# Reading a nanobody interface: substitutions against a recombinase

The target is a resolvase/invertase-type recombinase catalytic domain-containing protein from Bacillota: METSKVFIYCRVLSEEARSLLEYQEDVLREYADILDIEVFAVAREIGSGKHFGSRGMEKLIYYVVNEKVNLIFVYDKTRICIYDELFAEFKMLCDKHDVLIVTMDELKLLYDKNLFLGHDE

The starting binder is a nanobody (VHH): QVQLQESGGGLVQPGGSLRLSCAASGFTVSSRNMYWVRQAPEKGLEWVSHIRTKSGTIYYKDSVKGRFTVSRDNAKNTLYLQMNSLKPEDAAQYYCAKVILLLTGYLIVKFSRGQGTQVTVSS

Predicted complex (target, then binder):
């Protein structure tokens, strides 16, 4: 049986937005719970999103490379990185390790369209 | 293999009661979020209730709240739906279900359910 394990990654720009870290984690945990997905690890950090050298991003990359998770939940793609080229590099790494990046908007659409319609396999 | 088998449906008068059973195999009922859904003739599937594994909290559609009760018997690996004060609008094929996730380059969400059990409410 396939077991889905998720890494929840949360980032905000500054201390002034710290309450948004809690919001990001709470919402993403709720979607994981609704979907029966094990939250395997979480990282919360304050940072610019301009590079991958932060402690939380290094933890995320470690979990991807070692295939400890198969899903990453983020609020949006810019939580990973604000630059498209660097995000594409991260996406390629995830694809290599069969890890899927899912945003909150994608989770909301899946929840709204599928879970209450009762689709069968 | 994951299998779900619903039973306990039947014919009752308005105001009557039924208890539906959902026998599960291939997974542990207490380890998964479980759903009750129903389908009336010529209508789509309608969510009725579900139980969250982590919290144990049970959620109900407003129109059944107070009349329906979900429970589990972990020793029998079985989910139950106790239906009281049944109304004609409750008549439907009832299914228990669990979520299935498919990762094929994107996330797909589906439900696994059994064949269902018919509930008929007639005056």
């Amino acid at each position: 049986m396939e077991t889905s394990k998720v890494f929840i990654y949360c980032r905000v720009l500054s201390e002034e937005a710290r309450s948004l870290l809690e919001y990001q984690e709470d919402v993403l945990r709720e979607y994981a719970d609704i979907l029966d997905i094990e939250v395997f690890a979480v990282a919360r950090e304050i940072g610019s999103g301009k590079h991958f050298g932060s402690r939380g991003m290094e933890k995320l990359i470690y979990y991807v490379v070692n295939e400890k998770v198969n899903l990453i939940f983020v609020y949006d793609k810019t939580r990973i990185c604000i630059y498209d080229e660097l995000f594409a590099e991260f996406k390629m790494l995830c694809d290599k390790h069969d890890v899927l990046i899912v945003t909150m908007d994608e989770l909301k659409l899946l929840y709204d369209k599928n879970l209450f319609l009762g689709h069968d396999e | 293999q994951v299998q779900l088998q619903e039973s306990g449906g039947g014919l009752v008068q308005p105001g009557g009661s039924l208890r539906l059973s959902c026998a599960a195999s291939g997974f542990t009922v207490s380890s998964r979020n479980m759903y009750w859904v129903r389908q009336a003739p010529e209508k789509g599937l309608e969510w009725v209730s579900h139980i969250r594994t982590k919290s144990g909290t049970i959620y109900y559609k407003d129109s059944v709240k107070g009349r329906f009760t979900v429970s589990r018997d972990n020793a029998k690996n079985t989910l139950y739906l106790q239906m009281n004060s049944l109304k004609p609008e409750d008549a439907a094929q009832y299914y228990c279900a669990k979520v299935i996730l498919l990762l094929t380059g994107y996330l797909i969400v589906k439900f696994s359910r059994g064949q269902g059990t018919q509930v008929t409410v007639s005056s």

The site combines an acidic helical stretch (target E30 and D33, with D36 just beyond) and a hydrophobic surface that includes target I34, L35, I37, L71, L110 and L115. The nanobody's CDR1 and CDR2 loops face the acidic stretch, while CDR3 lies along the hydrophobic surface.

All structures and binding effects here are computed predictions, with no experimental measurement behind them. Each mutant is made from and compared with the baseline, the best design so far. Numbering is sequential along each chain and follows no antibody scheme.

## Mutant 1: I100E

What happens when I100E puts a negative charge into CDR3?

Prediction: Affinity is expected to stay about the same, and the baseline stands. Neither isoleucine nor glutamate holds a steady contact with the target, which may explain the tolerance. Next door, binder L101 gains a contact with target L35.

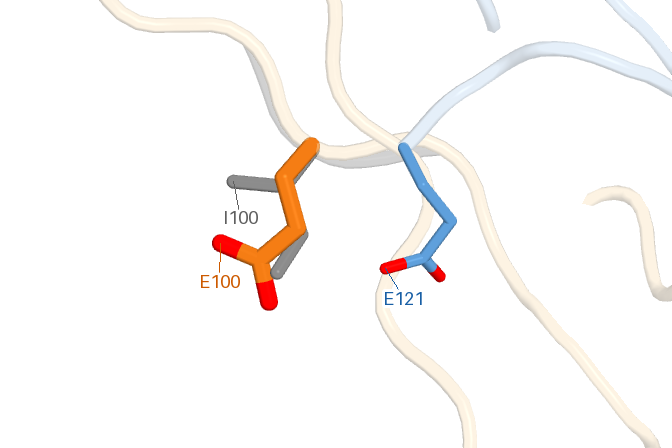
I100E near target E121, with the old side chain in gray, the new one in orange and the target in blue. Only one of the repeated predictions is pictured each time, with dashes for its possible hydrogen bonds; only those that persist from model to model count as bonds in the text.

## Mutant 2: F111S

Can a small, polar serine stand in for a CDR3 phenylalanine, as in F111S?

Prediction: The substitution is expected to hurt badly and is dropped. Binder F111 rests against target L115, whereas the serine mutant cannot be placed reliably on the target. Serine probably offers too little nonpolar surface to cover that leucine.

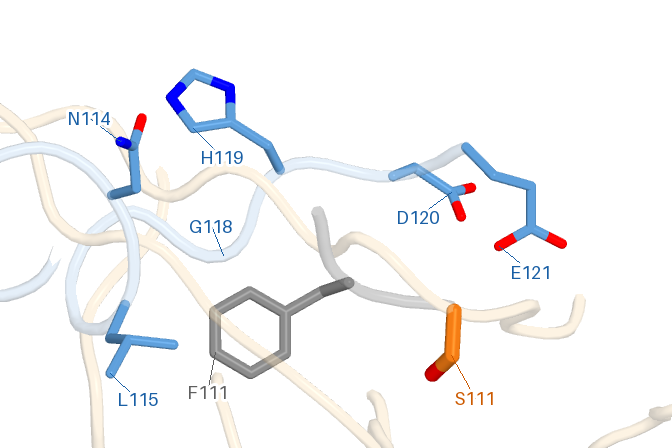
F111S laid onto the baseline pose, with target N114, L115 and G118 through E121.

## Mutant 3: T53R

How does T53R, which adds a long, positive side chain to CDR2, fare?

Prediction: It performs on a par with the baseline in silico and is not kept. Threonine has no lasting target contact, while arginine forms a salt bridge with target D36. The cost of pulling charged groups away from water may cancel their attraction.

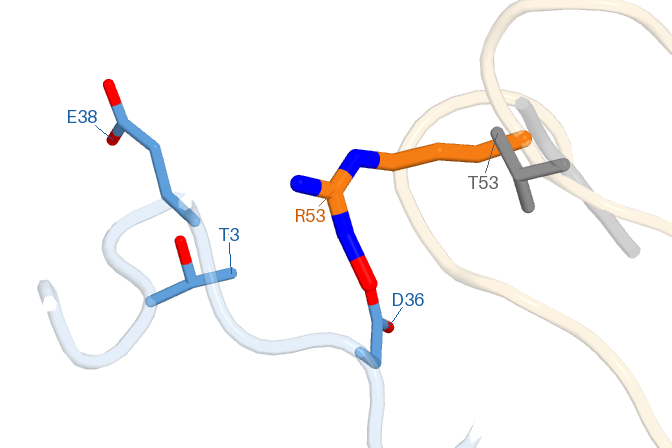
T53R with target T3, D36 and E38.

## Mutant 4: R32K

Does R32K, an exchange of positive residues in CDR1, make a difference?

Prediction: Modelled affinity holds roughly level, so R32 stays. Arginine only grazes target M1 and D36, and lysine still grazes D36, consistent with their shared charge. Elsewhere, binder L107 picks up a contact with target V102.

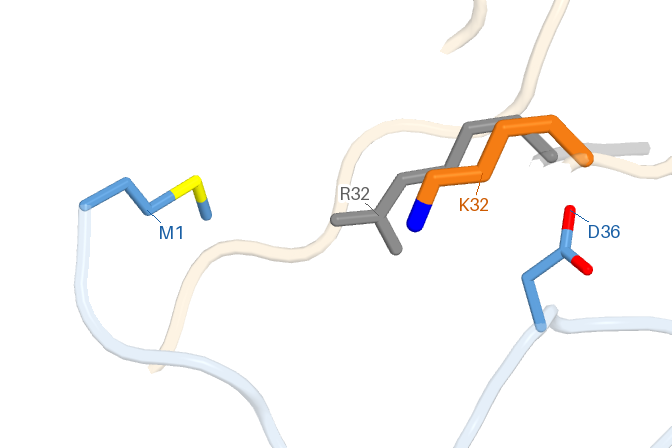
R32K beside target M1 and D36.

## Mutant 5: I100V and L103G

What follows when I100V trims one CDR3 side chain and L103G removes another?

Prediction: The pair underperforms in silico and is set aside. Binder L103 lies against target N70 and L71, but glycine merely brushes target M1 and L100. The binder shifts, and its L107 meets target V102. Binder position 100 has no steady contact either way, so losing the leucine is the likelier cause, though neither substitution is tested alone.

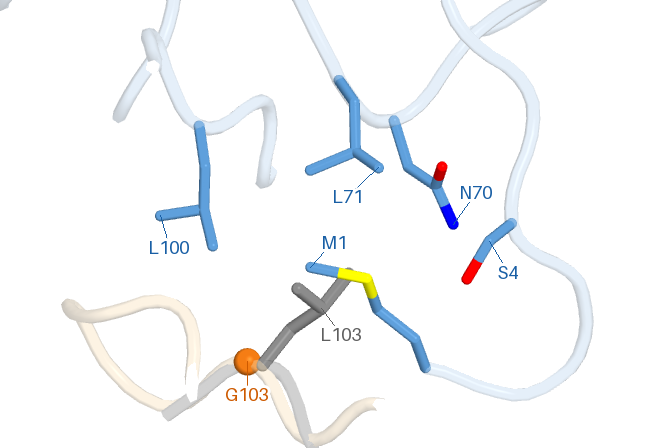
L103G with target M1, S4, N70, L71 and L100.

## Mutant 6: K110R

What does K110R do by keeping a CDR3 charge but changing its shape?

Prediction: It is expected neither to help nor to hurt, and the baseline is unchanged. Neither side chain engages the target consistently. The hydrogen bond from binder Y35 to the backbone of target I34 disappears, suggesting that this bond contributes little.

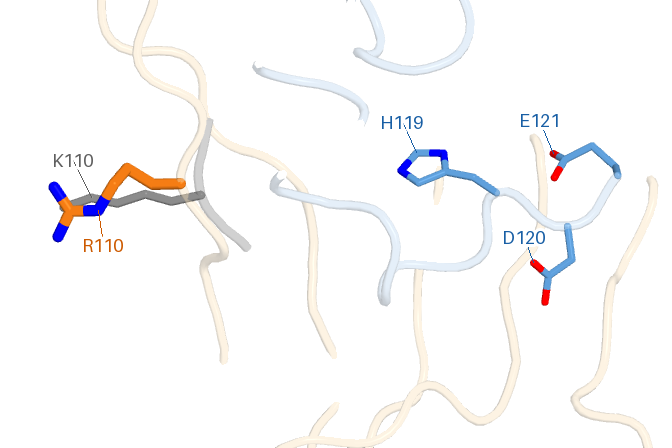
K110R with target H119, D120 and E121.

## Mutant 7: F111V

How does CDR3 respond to F111V, which replaces an aromatic ring with a compact hydrophobic group?

Prediction: F111V is predicted to destabilize the complex, so F111 remains. Phenylalanine leans on target L115, but the valine mutant has no dependable binding pose. The penalty is milder than with serine, which suggests that hydrophobicity matters here but that valine lacks reach.

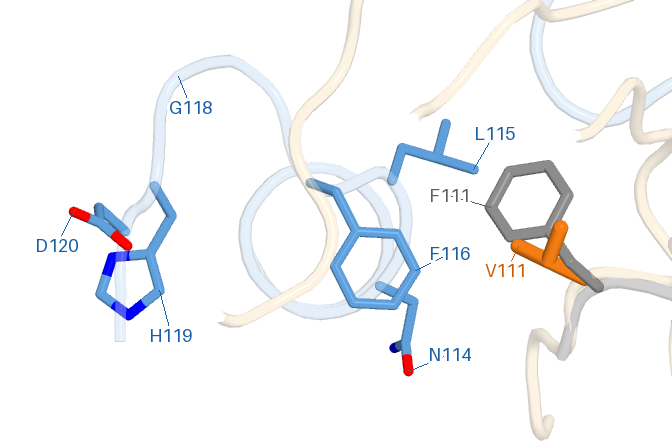
F111V among target residues including N114, L115 and F116.

## Mutant 8: N33V

What comes of N33V, which trades a polar amide in CDR1 for a branched hydrocarbon?

Prediction: Computed affinity falls, and N33 is retained. This asparagine hydrogen-bonds to the backbone of target D33 and I34. It also sits against target D36 and bonds to it through its own backbone. Valine's side chain cannot form hydrogen bonds, a plausible reason why the mutant's placement becomes uncertain.

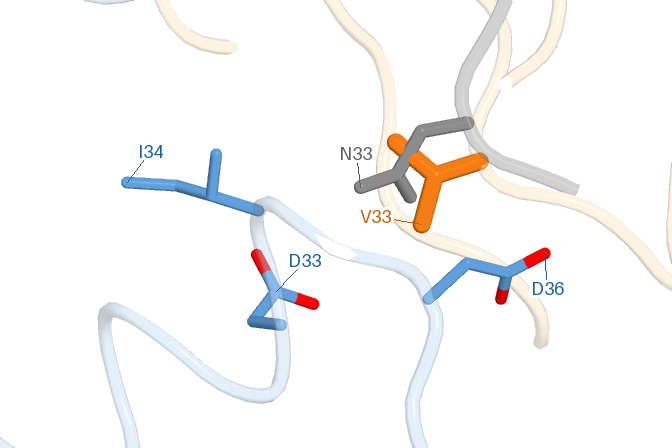
N33V with target D33, I34 and D36.

## Mutant 9: R32Y

Does an uncharged aromatic ring suit CDR1 in R32Y?

Prediction: This mutant underperforms by a wide margin in silico and is discarded. Binder R32 only skims target M1 and D36, yet with tyrosine no reliable pose emerges. Such light contacts do not explain the loss. Since lysine is tolerated, positive charge or a flexible side chain may matter.

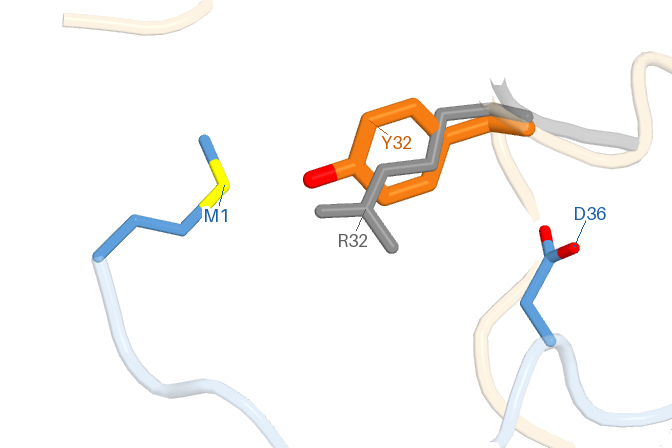
R32Y overlaid on the baseline pose, with target M1 and D36.

## Mutant 10: T53K

What if T53K brings lysine into CDR2?

Prediction: Expected affinity is essentially unchanged, and so is the baseline. Unlike threonine, lysine forms a salt bridge with target D36, and the binder shifts position. As with arginine, a new charge pair brings no evident net gain.

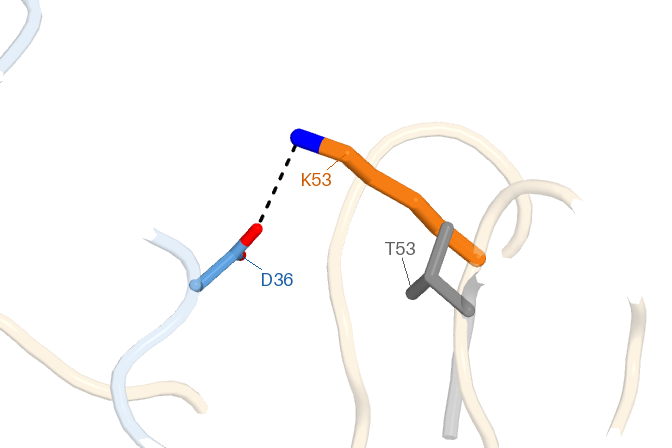
T53K beside target D36.

## Mutant 11: Y35W

How does Y35W, which enlarges an aromatic side chain in CDR1, affect the complex?

Prediction: Y35W is predicted to stabilize the complex, and this mutant becomes the baseline. Tyrosine's hydrogen bond to the backbone of target I34 gives way to tryptophan nestling against that residue. Binder L101 also gains a contact with target L35. Covering the isoleucine with a broad ring appears to be worth more than the bond.

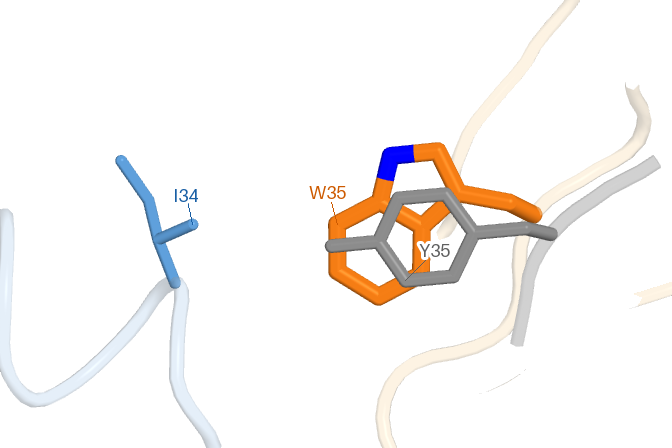
Y35W with target I34.

## Mutant 12: R32Y

With W35 now nearby in CDR1, does R32Y behave differently?

Prediction: It is again expected to hurt severely, and the baseline keeps R32. Arginine makes only glancing contact with target D36, and tyrosine again leaves the pose unresolved. An effect on loop shape or long-range attraction is possible, but the contacts cannot settle it.

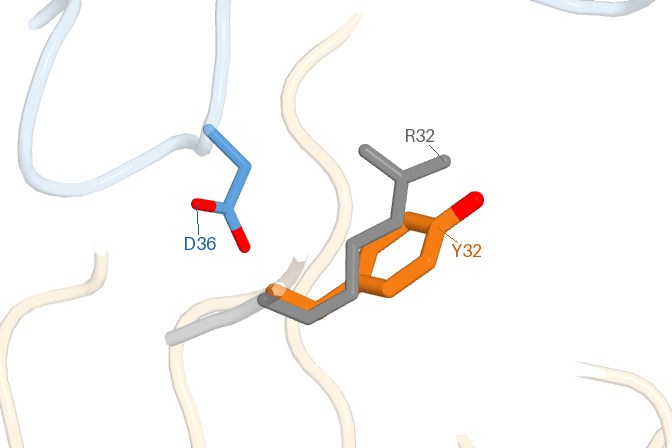
R32Y superimposed on the baseline pose, beside target D36.

## Mutant 13: T53S and Y106E

What results from pairing T53S, a small trim in CDR2, with Y106E, a new negative charge in CDR3?

Prediction: The pair outperforms the baseline in silico, and both substitutions are carried forward. Binder S53 lightly touches target D36, where threonine has no steady contact. Binder E106, like tyrosine, just grazes target L100, and binder L101 loses its contact with target L35. These changes do not account for the gain, and neither substitution can be credited alone.

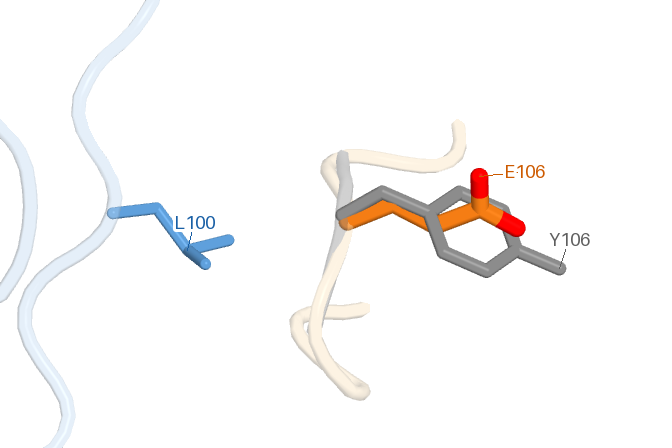
Y106E near target L100.

## Mutant 14: F111L

How does leucine compare with phenylalanine when F111L alters CDR3?

Prediction: Modelled affinity rises, and F111L joins the baseline. Leucine preserves the contact with target L115 and adds one with target L117. Longer than valine and more flexible than phenylalanine, it may fit better against these leucines, although serine and valine are tested on an earlier baseline.

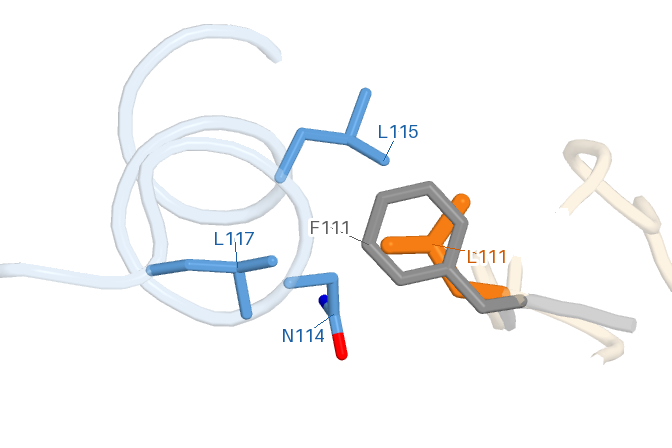
F111L with target N114, L115 and L117.

## Mutant 15: G105R and L107A

What happens when G105R adds bulk and charge to CDR3 while L107A shortens a nearby side chain?

Prediction: Together they are predicted to destabilize the complex greatly, and neither is kept. Binder L107 presses against target V102 and L110, whereas alanine scarcely reaches target L100 and L110, and the pose moves. Binder position 105 only brushes target L100 before and after. Lost hydrophobic contact is a likely cause, but replacing glycine could also strain the loop.

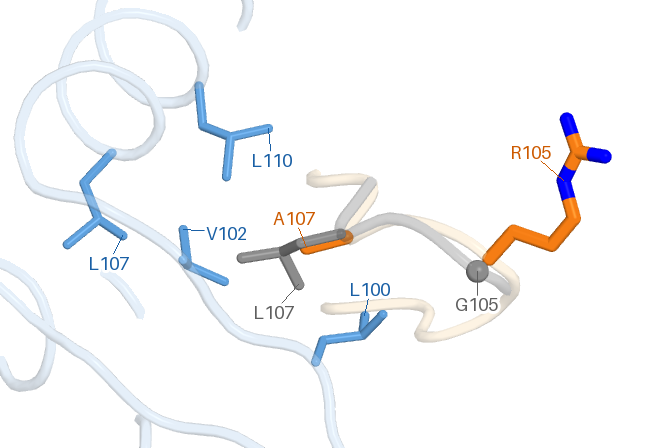
L107A and G105R, with the target's L100, V102, L107 and L110.

## Mutant 16: R52F and V99K

How does the binder fare when R52F removes a charge from CDR2 and V99K adds one to CDR3?

Prediction: Computed affinity falls steeply, so the baseline stands. Binder R52 forms salt bridges with target E30 and D33 and lies against target I34, while binder V99 meets target L115. The mutant has no trustworthy pose. Phenylalanine cannot make salt bridges, and lysine brings charge to a hydrophobic spot, so either or both could be responsible.

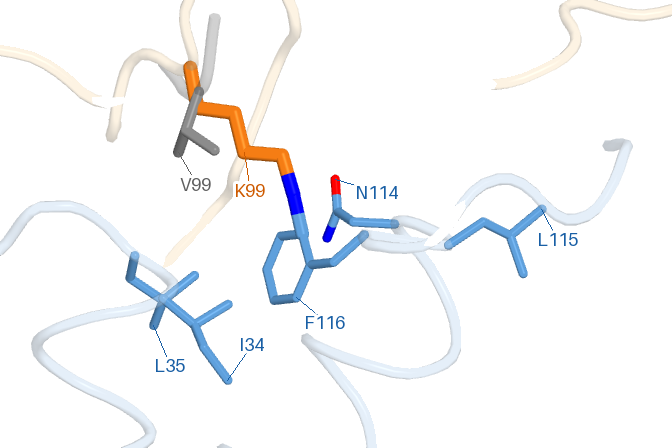
V99K with target I34, L35, N114, L115 and F116.

## The final design: Y35W, T53S, Y106E and F111L

Mutant 14 is the best overall. It far outperforms the starting nanobody in silico, and its interface is predicted with confidence.

Final sequence: QVQLQESGGGLVQPGGSLRLSCAASGFTVSSRNMWWVRQAPEKGLEWVSHIRSKSGTIYYKDSVKGRFTVSRDNAKNTLYLQMNSLKPEDAAQYYCAKVILLLTGELIVKLSRGQGTQVTVSS

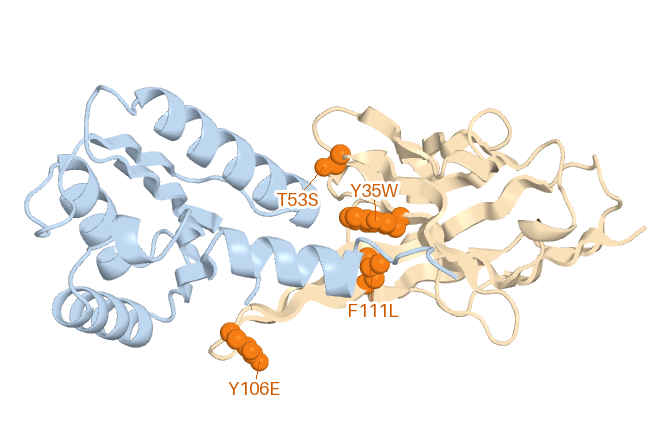
The whole final complex, with the target in pale blue, the binder in pale orange and side chains that differ from the start as orange spheres.

## What this target wants from a binder

Along the acidic stretch, the predictions favor well-placed polar groups: binder N33 to hydrogen-bond with the target backbone, and binder R52 to pair with target E30 and D33. Beside them, they favor tryptophan at binder position 35, which covers target I34 and L115 in the final model.

Across the hydrophobic surface, they favor aliphatic side chains with enough reach. Leucine is the best residue tried at binder position 111. Binder V99, L101, L103, L107 and V109 extend this nonpolar face, and framework residues V37 and W47 meet target L117. Support for these other positions, as for R52, comes only from modelled contacts or paired substitutions.

The predictions argue against short side chains at binder position 111, valine at 33 and tyrosine at 32, where arginine or lysine serves better. More tentatively, they discourage shrinking binder L103 or L107, replacing G105 or R52, and putting a charge at 99. An added salt bridge from binder position 53 to target D36 is tolerated but brings no predicted gain in affinity.